# A nanobody interface with the Spo0A C-terminal domain

The target was a protein from Erysipelotrichales containing a C-terminal domain of the kind found in the sporulation initiation factor Spo0A. Its site comprised a partly hydrophobic helical surface and an adjoining loop.

Target sequence: MYYSCRRNNFMNENANINEDISALLDTLEIPHHTGYSYLHTALLIAHDQPRLLAACMENFYAAIAEQYKTSIYHVEEELKHTLTAMFLAGNFKKQQLILHTLHYKQPSLRDFVKMSLNYIQIKSRE

Starting nanobody (VHH): QVKLQQSGGGLVQPGGSLRLSCAASESIFRPIGMGWYRQAPGNQRELVATITSDGYLYYADSVKGRFTISRDNAKNTVYLQMNNLEPGDTAVYYCNLLLETWSGDRVRYWGQGTQVTVSS

Folding the sequences together gives this model.
Amino acid sequence: MYYSCRRNNFMNENANINEDISALLDTLEIPHHTGYSYLHTALLIAHDQPRLLAACMENFYAAIAEQYKTSIYHVEEELKHTLTAMFLAGNFKKQQLILHTLHYKQPSLRDFVKMSLNYIQIKSRE
Amino acid sequence: QVKLQQSGGGLVQPGGSLRLSCAASESIFRPIGMGWYRQAPGNQRELVATITSDGYLYYADSVKGRFTISRDNAKNTVYLQMNNLEPGDTAVYYCNLLLETWSGDRVRYWGQGTQVTVSS
């Protein structure tokens, strides 16, 4: 076929990562505010460049800040805000399933991203 | 059982200010967070502002810079200072306490609700 895609099926499934991220964030009942967009972008960046998650978190915030033309400080504050809202008002049973959240300890951004991507990867193998 | 007693609220013109308070009936054993939700007619109850036991603050985007949550631990009381009120802030405001039971479950306690009306 002259126009047939030469990418393997795994790459085509990875092209749907945006939908998987949105579905996960909606399952966790994260409000559709600025922080939702930052979390979506954080998961996408970590999926595409996992070494940023392993490195200094400041570089991770900087990548988001550059995309949204804002400060690292604002990105960090907004992400903390959004995780607090999720922790207090979101779907706690889903948080326990996906993030292994404790009753009294809000997840860090690093743990949130790592556990969310792991969940998406495991669910895609079913 | 913990009871939450709210006070404050009322009718105010756009640009005005109100202060809400919420007192817990007794010392809270294992608090996770305390704050304010609001519900306008026909809408779901939404989170407005909270303070966690670890000190994290949250404000909904629609109220950032206008509302301030604070806590007086000696009185088991939280306050919501609402400045520059807009008609879109019209709602019933509910205090909420989230705590962990000794069995490890989460439980929520709600105040009775306080009407806030912003109209010219």

Residues were numbered sequentially along each chain, without an antibody numbering scheme. All structures and binding effects were model predictions, and experiments might show otherwise.

Initially, the binder's CDR2 lay across target H81, T84, A85 and L88, while CDR3 reached target F87, L88, F92 and H103. Every mutation was made in the binder, and each mutant was compared with the incumbent, the best design up to that point.

## The binder loops around target L88 and H103

The first mutant combined G33->K in CDR1, where glycine grazed target L88, with G104->S in CDR3, where the backbone hydrogen-bonded to target H103. It was predicted to impair binding. No reliable pose emerged, though a long, charged lysine may have fitted poorly beside the leucine.

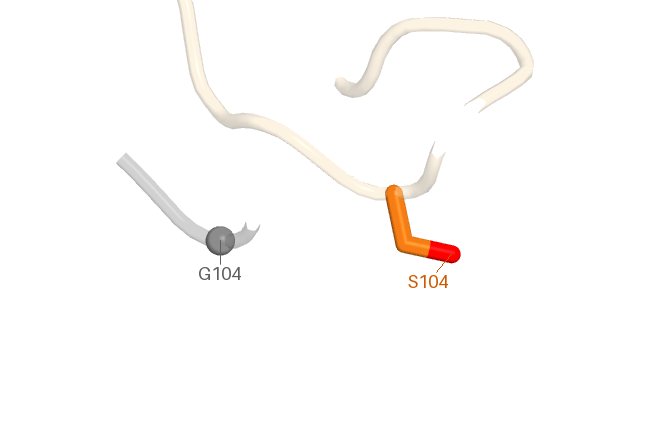
G104->S on the incumbent's pose, with the old side chain gray, the new one orange and no target residue (blue in close-ups) near enough to draw. Here and below, any dashes link polar atoms that lie close in one sampled model; only those that persist from model to model count as bonds in the text.

Next, D54->E lengthened a CDR2 residue that brushed target Y104, and R106->H replaced a CDR3 arginine that hydrogen-bonded to the backbone of target F87 and rested against F92. This pair was predicted to impair binding and left the docking uncertain. Histidine may have been too short to make the arginine's contacts.

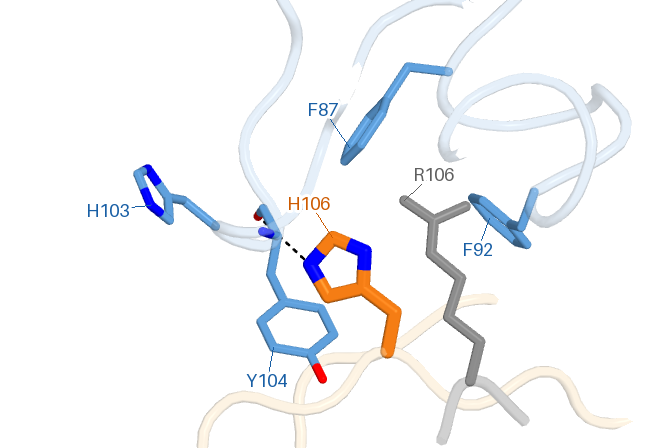
R106->H with target F87, F92, H103 and Y104.

G33->Y returned to the glycine near target L88, while Y58->F removed the hydroxyl from a CDR2 ring lying on target H81, T84 and A85. The prediction was for impaired binding, without a dependable pose. Both substitutions at binder position 33 had added bulk, suggesting limited room, although neither was tested alone.

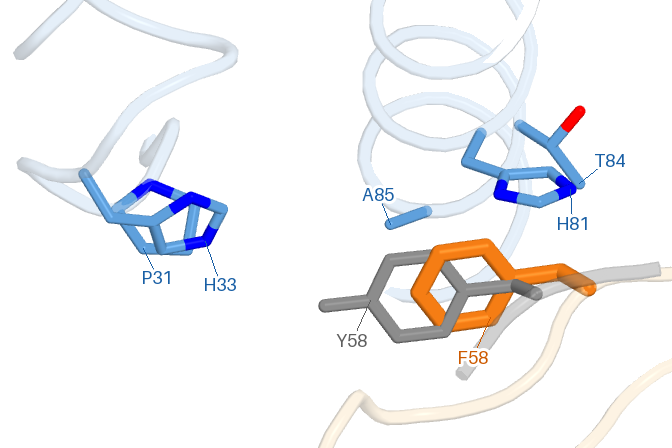
Y58->F with target H81, T84 and A85.

The fourth mutant carried T52->M, G104->L and R108->G. In CDR2, T52 had touched target L88; in CDR3, G104 had bonded to target H103 and R108 to the backbone of L88. Together the mutations were predicted to improve binding, and this mutant became the incumbent.

In a shifted pose, M52 covered target F87 as well as L88, whereas binder L104 and G108 had no stable contacts. Binder L47 and Y58 gained packing on L88, D61 gained a hydrogen bond to H81, and Y56 lost touch with Q106. Flexible, nonpolar methionine plausibly suited the hydrophobic patch, but its contribution was not isolated.

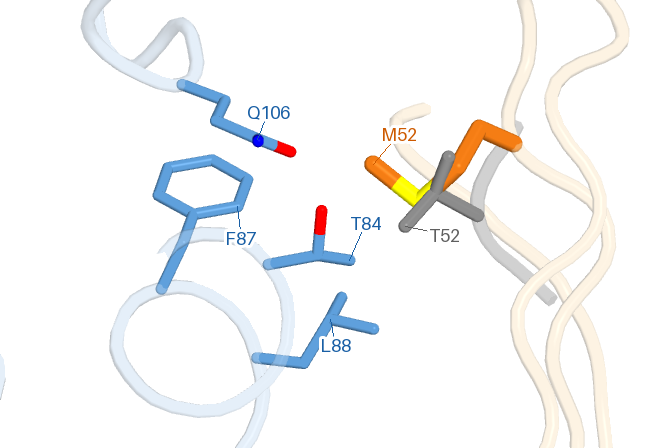
T52->M with target T84, F87, L88 and Q106.

## CDR2 and the helix face

In CDR2, Y56->R replaced a ring resting on target K80 and T84, and Y59->D replaced one in light contact with target H81. The two were predicted to impair binding severely. The complex could not be modelled with confidence, perhaps because arginine brought positive charge beside K80.

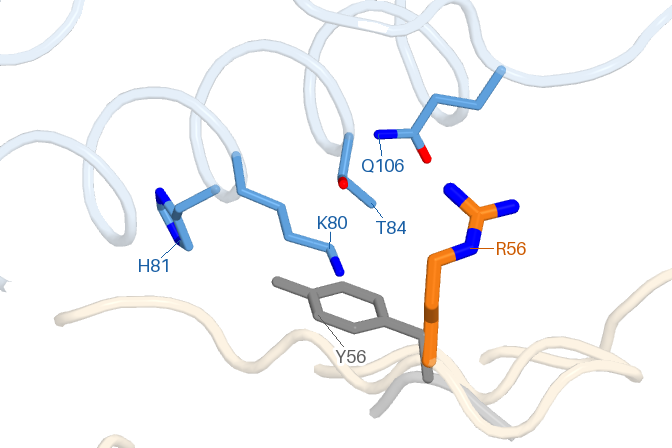
Y56->R on the incumbent's pose, with target K80, H81, T84 and Q106.

T50->I altered a CDR2 threonine set against target L88, and its partner, D105->I, altered a CDR3 aspartate with no persistent contact. A large impairment of binding was predicted, with no trustworthy pose. Isoleucine might seem a natural neighbour for leucine, and the contacts did not explain the result.

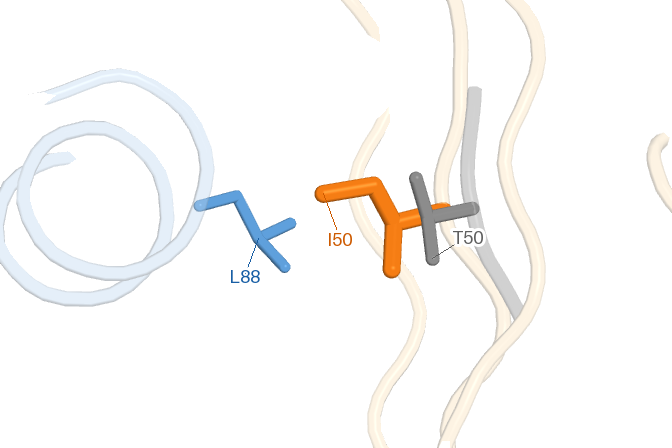
T50->I on the incumbent's pose, with target L88.

Y56->W enlarged the ring on target K80 and T84, while E100->F changed a CDR3 glutamate that skimmed target H103 and Y104. This mutant was predicted to impair binding greatly, and its placement was unresolved. Either of the bulkier rings could have crowded the interface.

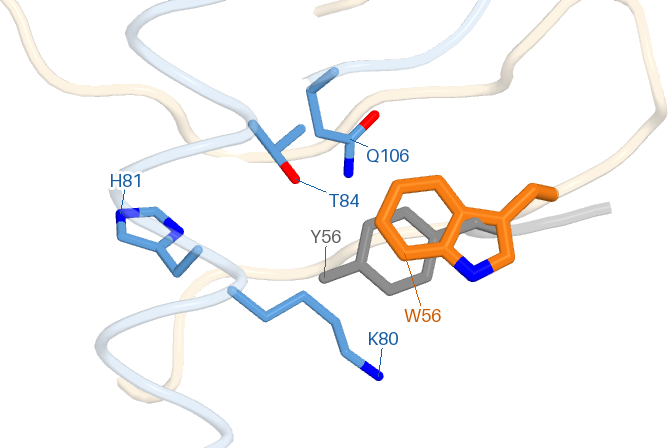
Y56->W with target K80, H81, T84 and Q106.

## The rim near target Y104

M34->R in CDR1 and S53->Y in CDR2, both at positions without lasting target contacts, were combined with E100->P at the glutamate near target H103 and Y104. The set was predicted to impair binding sharply and gave no credible pose. Methionine at this position usually points into a nanobody's core, where a charge would be poorly tolerated.

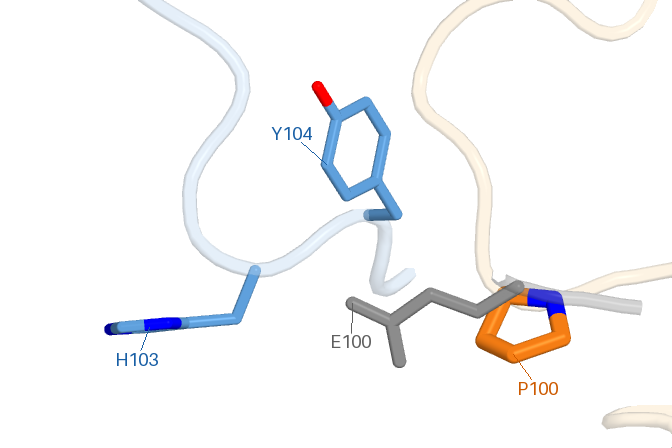
E100->P on the incumbent's pose, with target H103 and Y104.

S53->Y and E100->P were then tried with M34 retained, again replacing the serine that made no stable contact and the glutamate at the edge of the target loop. The pair was predicted to improve binding and was carried forward.

Binder Y53 lay against target Y104 and hydrogen-bonded to its backbone, while P100 packed against H103 and Y104. Hydrogen bonds from binder D61 to H81 and from R106 to Q95 disappeared. Both new rings probably suited the loop's aromatic side chains, though their shares could not be separated. The comparison also singled out M34->R as the damaging mutation in the preceding mutant.

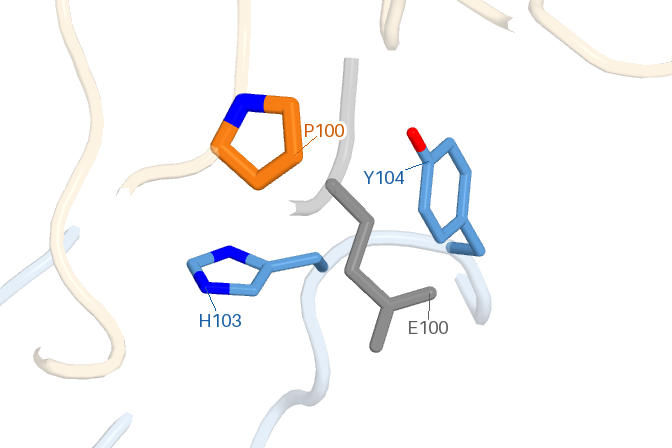
E100->P with target H103 and Y104.

P31->L changed a CDR1 proline that grazed target Y104, and Y59->E changed a tyrosine whose backbone now bonded to target H81. Binding was predicted to be heavily impaired, and no pose was convincing. A backbone bond does not require tyrosine, so the cause may have been altered loop shape or the added charge.

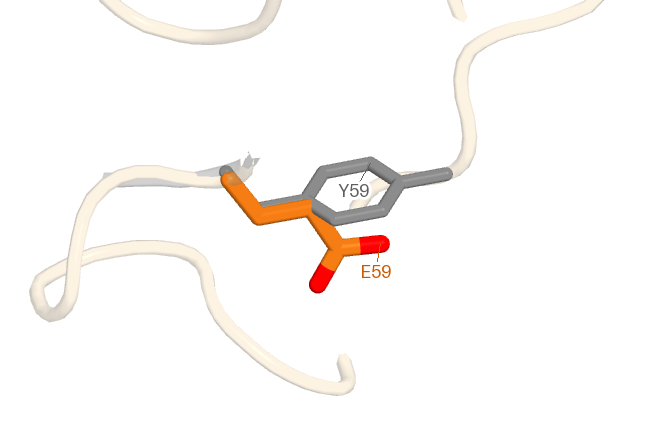
Y59->E on the incumbent's pose, with no target residue near enough to draw.

R30->N replaced a CDR1 arginine whose backbone bonded to target Y104, and R106->L replaced the arginine engaging target F87 and F92. They were predicted to impair binding markedly, leaving the docking undetermined. Leucine's side chain could not donate a hydrogen bond and, like histidine, lacked arginine's reach.

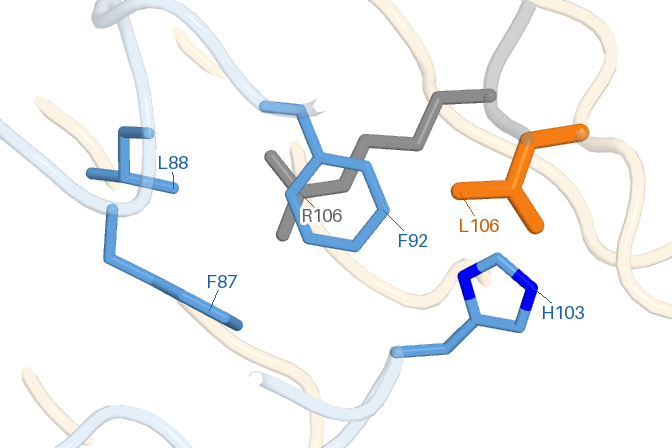
R106->L on the incumbent's pose, with target F87, L88, F92 and H103.

## The helix face and its CDR3 border

Another mutant joined F29->D, Y56->D and L98->P. F29 in CDR1 had no regular target contact, Y56 rested on target T84, and L98 at the base of CDR3 brushed target L88. The model predicted severely impaired binding and could not place the binder reliably. Losing the ring on T84 may have mattered, but aspartate at a normally buried position or proline in a strand could also have disturbed the fold.

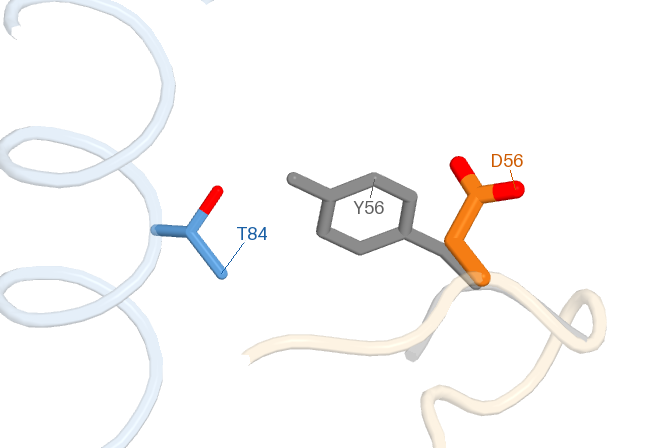
Y56->D on the incumbent's pose, with target T84.

I32->L reshaped a CDR1 side chain touching target F87, H103 and Y104. It came with Y58->D, at a tyrosine that hydrogen-bonded to target H81 and covered H81, T84, A85 and L88. These mutations were predicted to impair binding greatly, with no secure pose. A small, charged aspartate seemed unlikely to replace so broad a contact, although the leucine may have contributed.

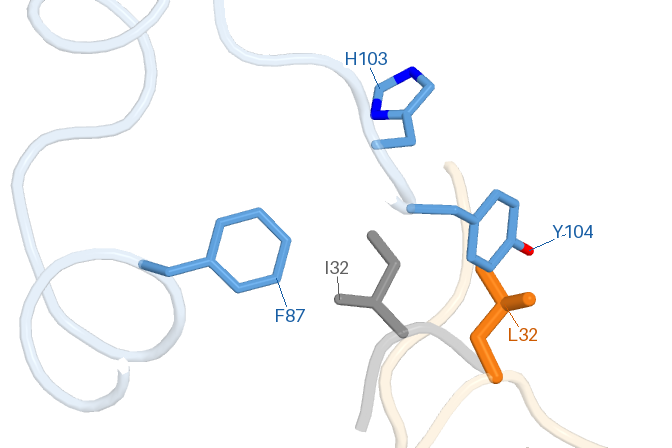
I32->L on the incumbent's pose, with target F87, H103 and Y104.

R30->K, P100->S and D105->K followed. The backbone of R30 had bonded to target Y104, P100 had packed against H103 and Y104, and D105 had by now formed a salt bridge with target K93. The combination was predicted to impair binding.

Binder S100 kept both contacts, and the backbone of K105 bonded to H103, but K30 and Y53 lost their respective bond and packing with Y104. A looser hold on that tyrosine, or like charge near K93, could have accounted for the decline.

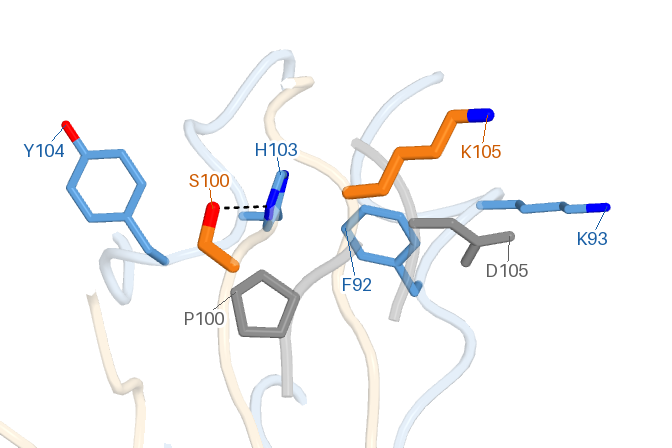
P100->S and D105->K with target F92, K93, H103 and Y104.

D105->F also replaced the aspartate paired with target K93, while G108->R restored the original arginine where glycine had no stable contact. This mutant was predicted to improve binding and became the incumbent.

Binder F105 only skimmed K93 and H103, but R108 hydrogen-bonded to the backbone of target L88 and lay against F92. Binder Y37 also bonded to the L88 backbone, L98 gained packing on F92, and R106 regained its bond to Q95. Binder I32 lost its packing on H103, and L104 lost a backbone bond to Q96. The contacts pointed to the arginine as the likelier contributor, though neither mutation was tested alone.

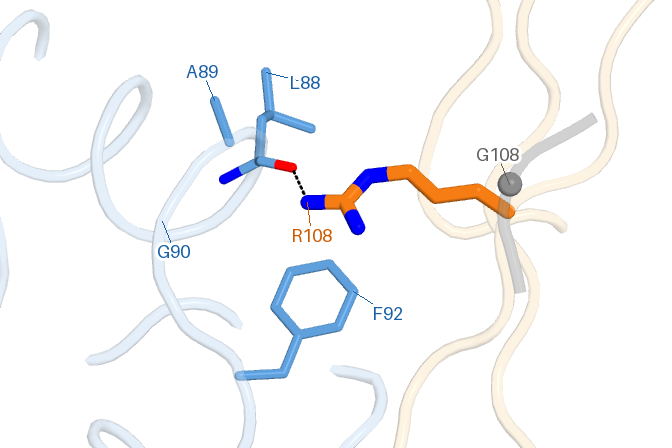
G108->R with target L88, A89, G90 and F92.

## The interface as a whole

The best design overall carried T52->M, S53->Y, E100->P, G104->L and D105->F. It was predicted to improve binding greatly over the start, with moderate confidence in the modelled interface.

Final sequence: QVKLQQSGGGLVQPGGSLRLSCAASESIFRPIGMGWYRQAPGNQRELVATIMYDGYLYYADSVKGRFTISRDNAKNTVYLQMNNLEPGDTAVYYCNLLLPTWSLFRVRYWGQGTQVTVSS

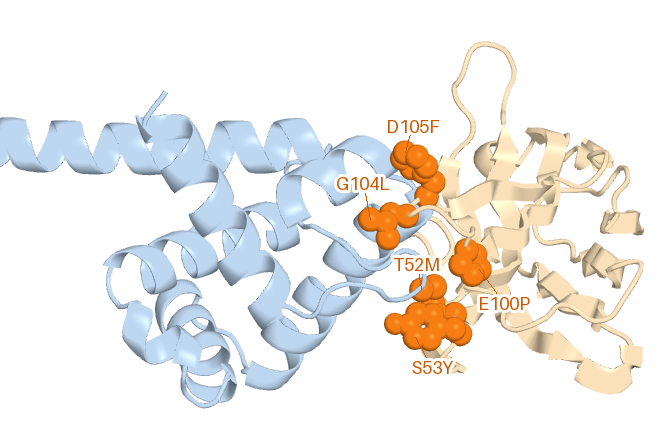
The final complex, with the target pale blue, the binder pale orange and side chains differing from the start as orange spheres.

The predictions favored close coverage of target F87 and L88 by nonpolar side chains such as binder I32, L47, M52 and L98, alongside the small T50. Binder tyrosines at 56 and 58 covered the helix from target K80 to L88, with D54 offering a counter-charge to K80. Arginines at binder 106 and 108 served twice, bonding to the backbone of F87 and L88 while packing against F92. Target H103 and Y104 suited a compact proline at binder 100, introduced together with tyrosine at 53.

The clearest thing to avoid was arginine in place of binder M34. The predictions also disfavored mutants with bulk at 33, acidic residues at 58 or 59, replacements for Y56 or shorter side chains at 106, although each of those mutations was only tested in combination with others.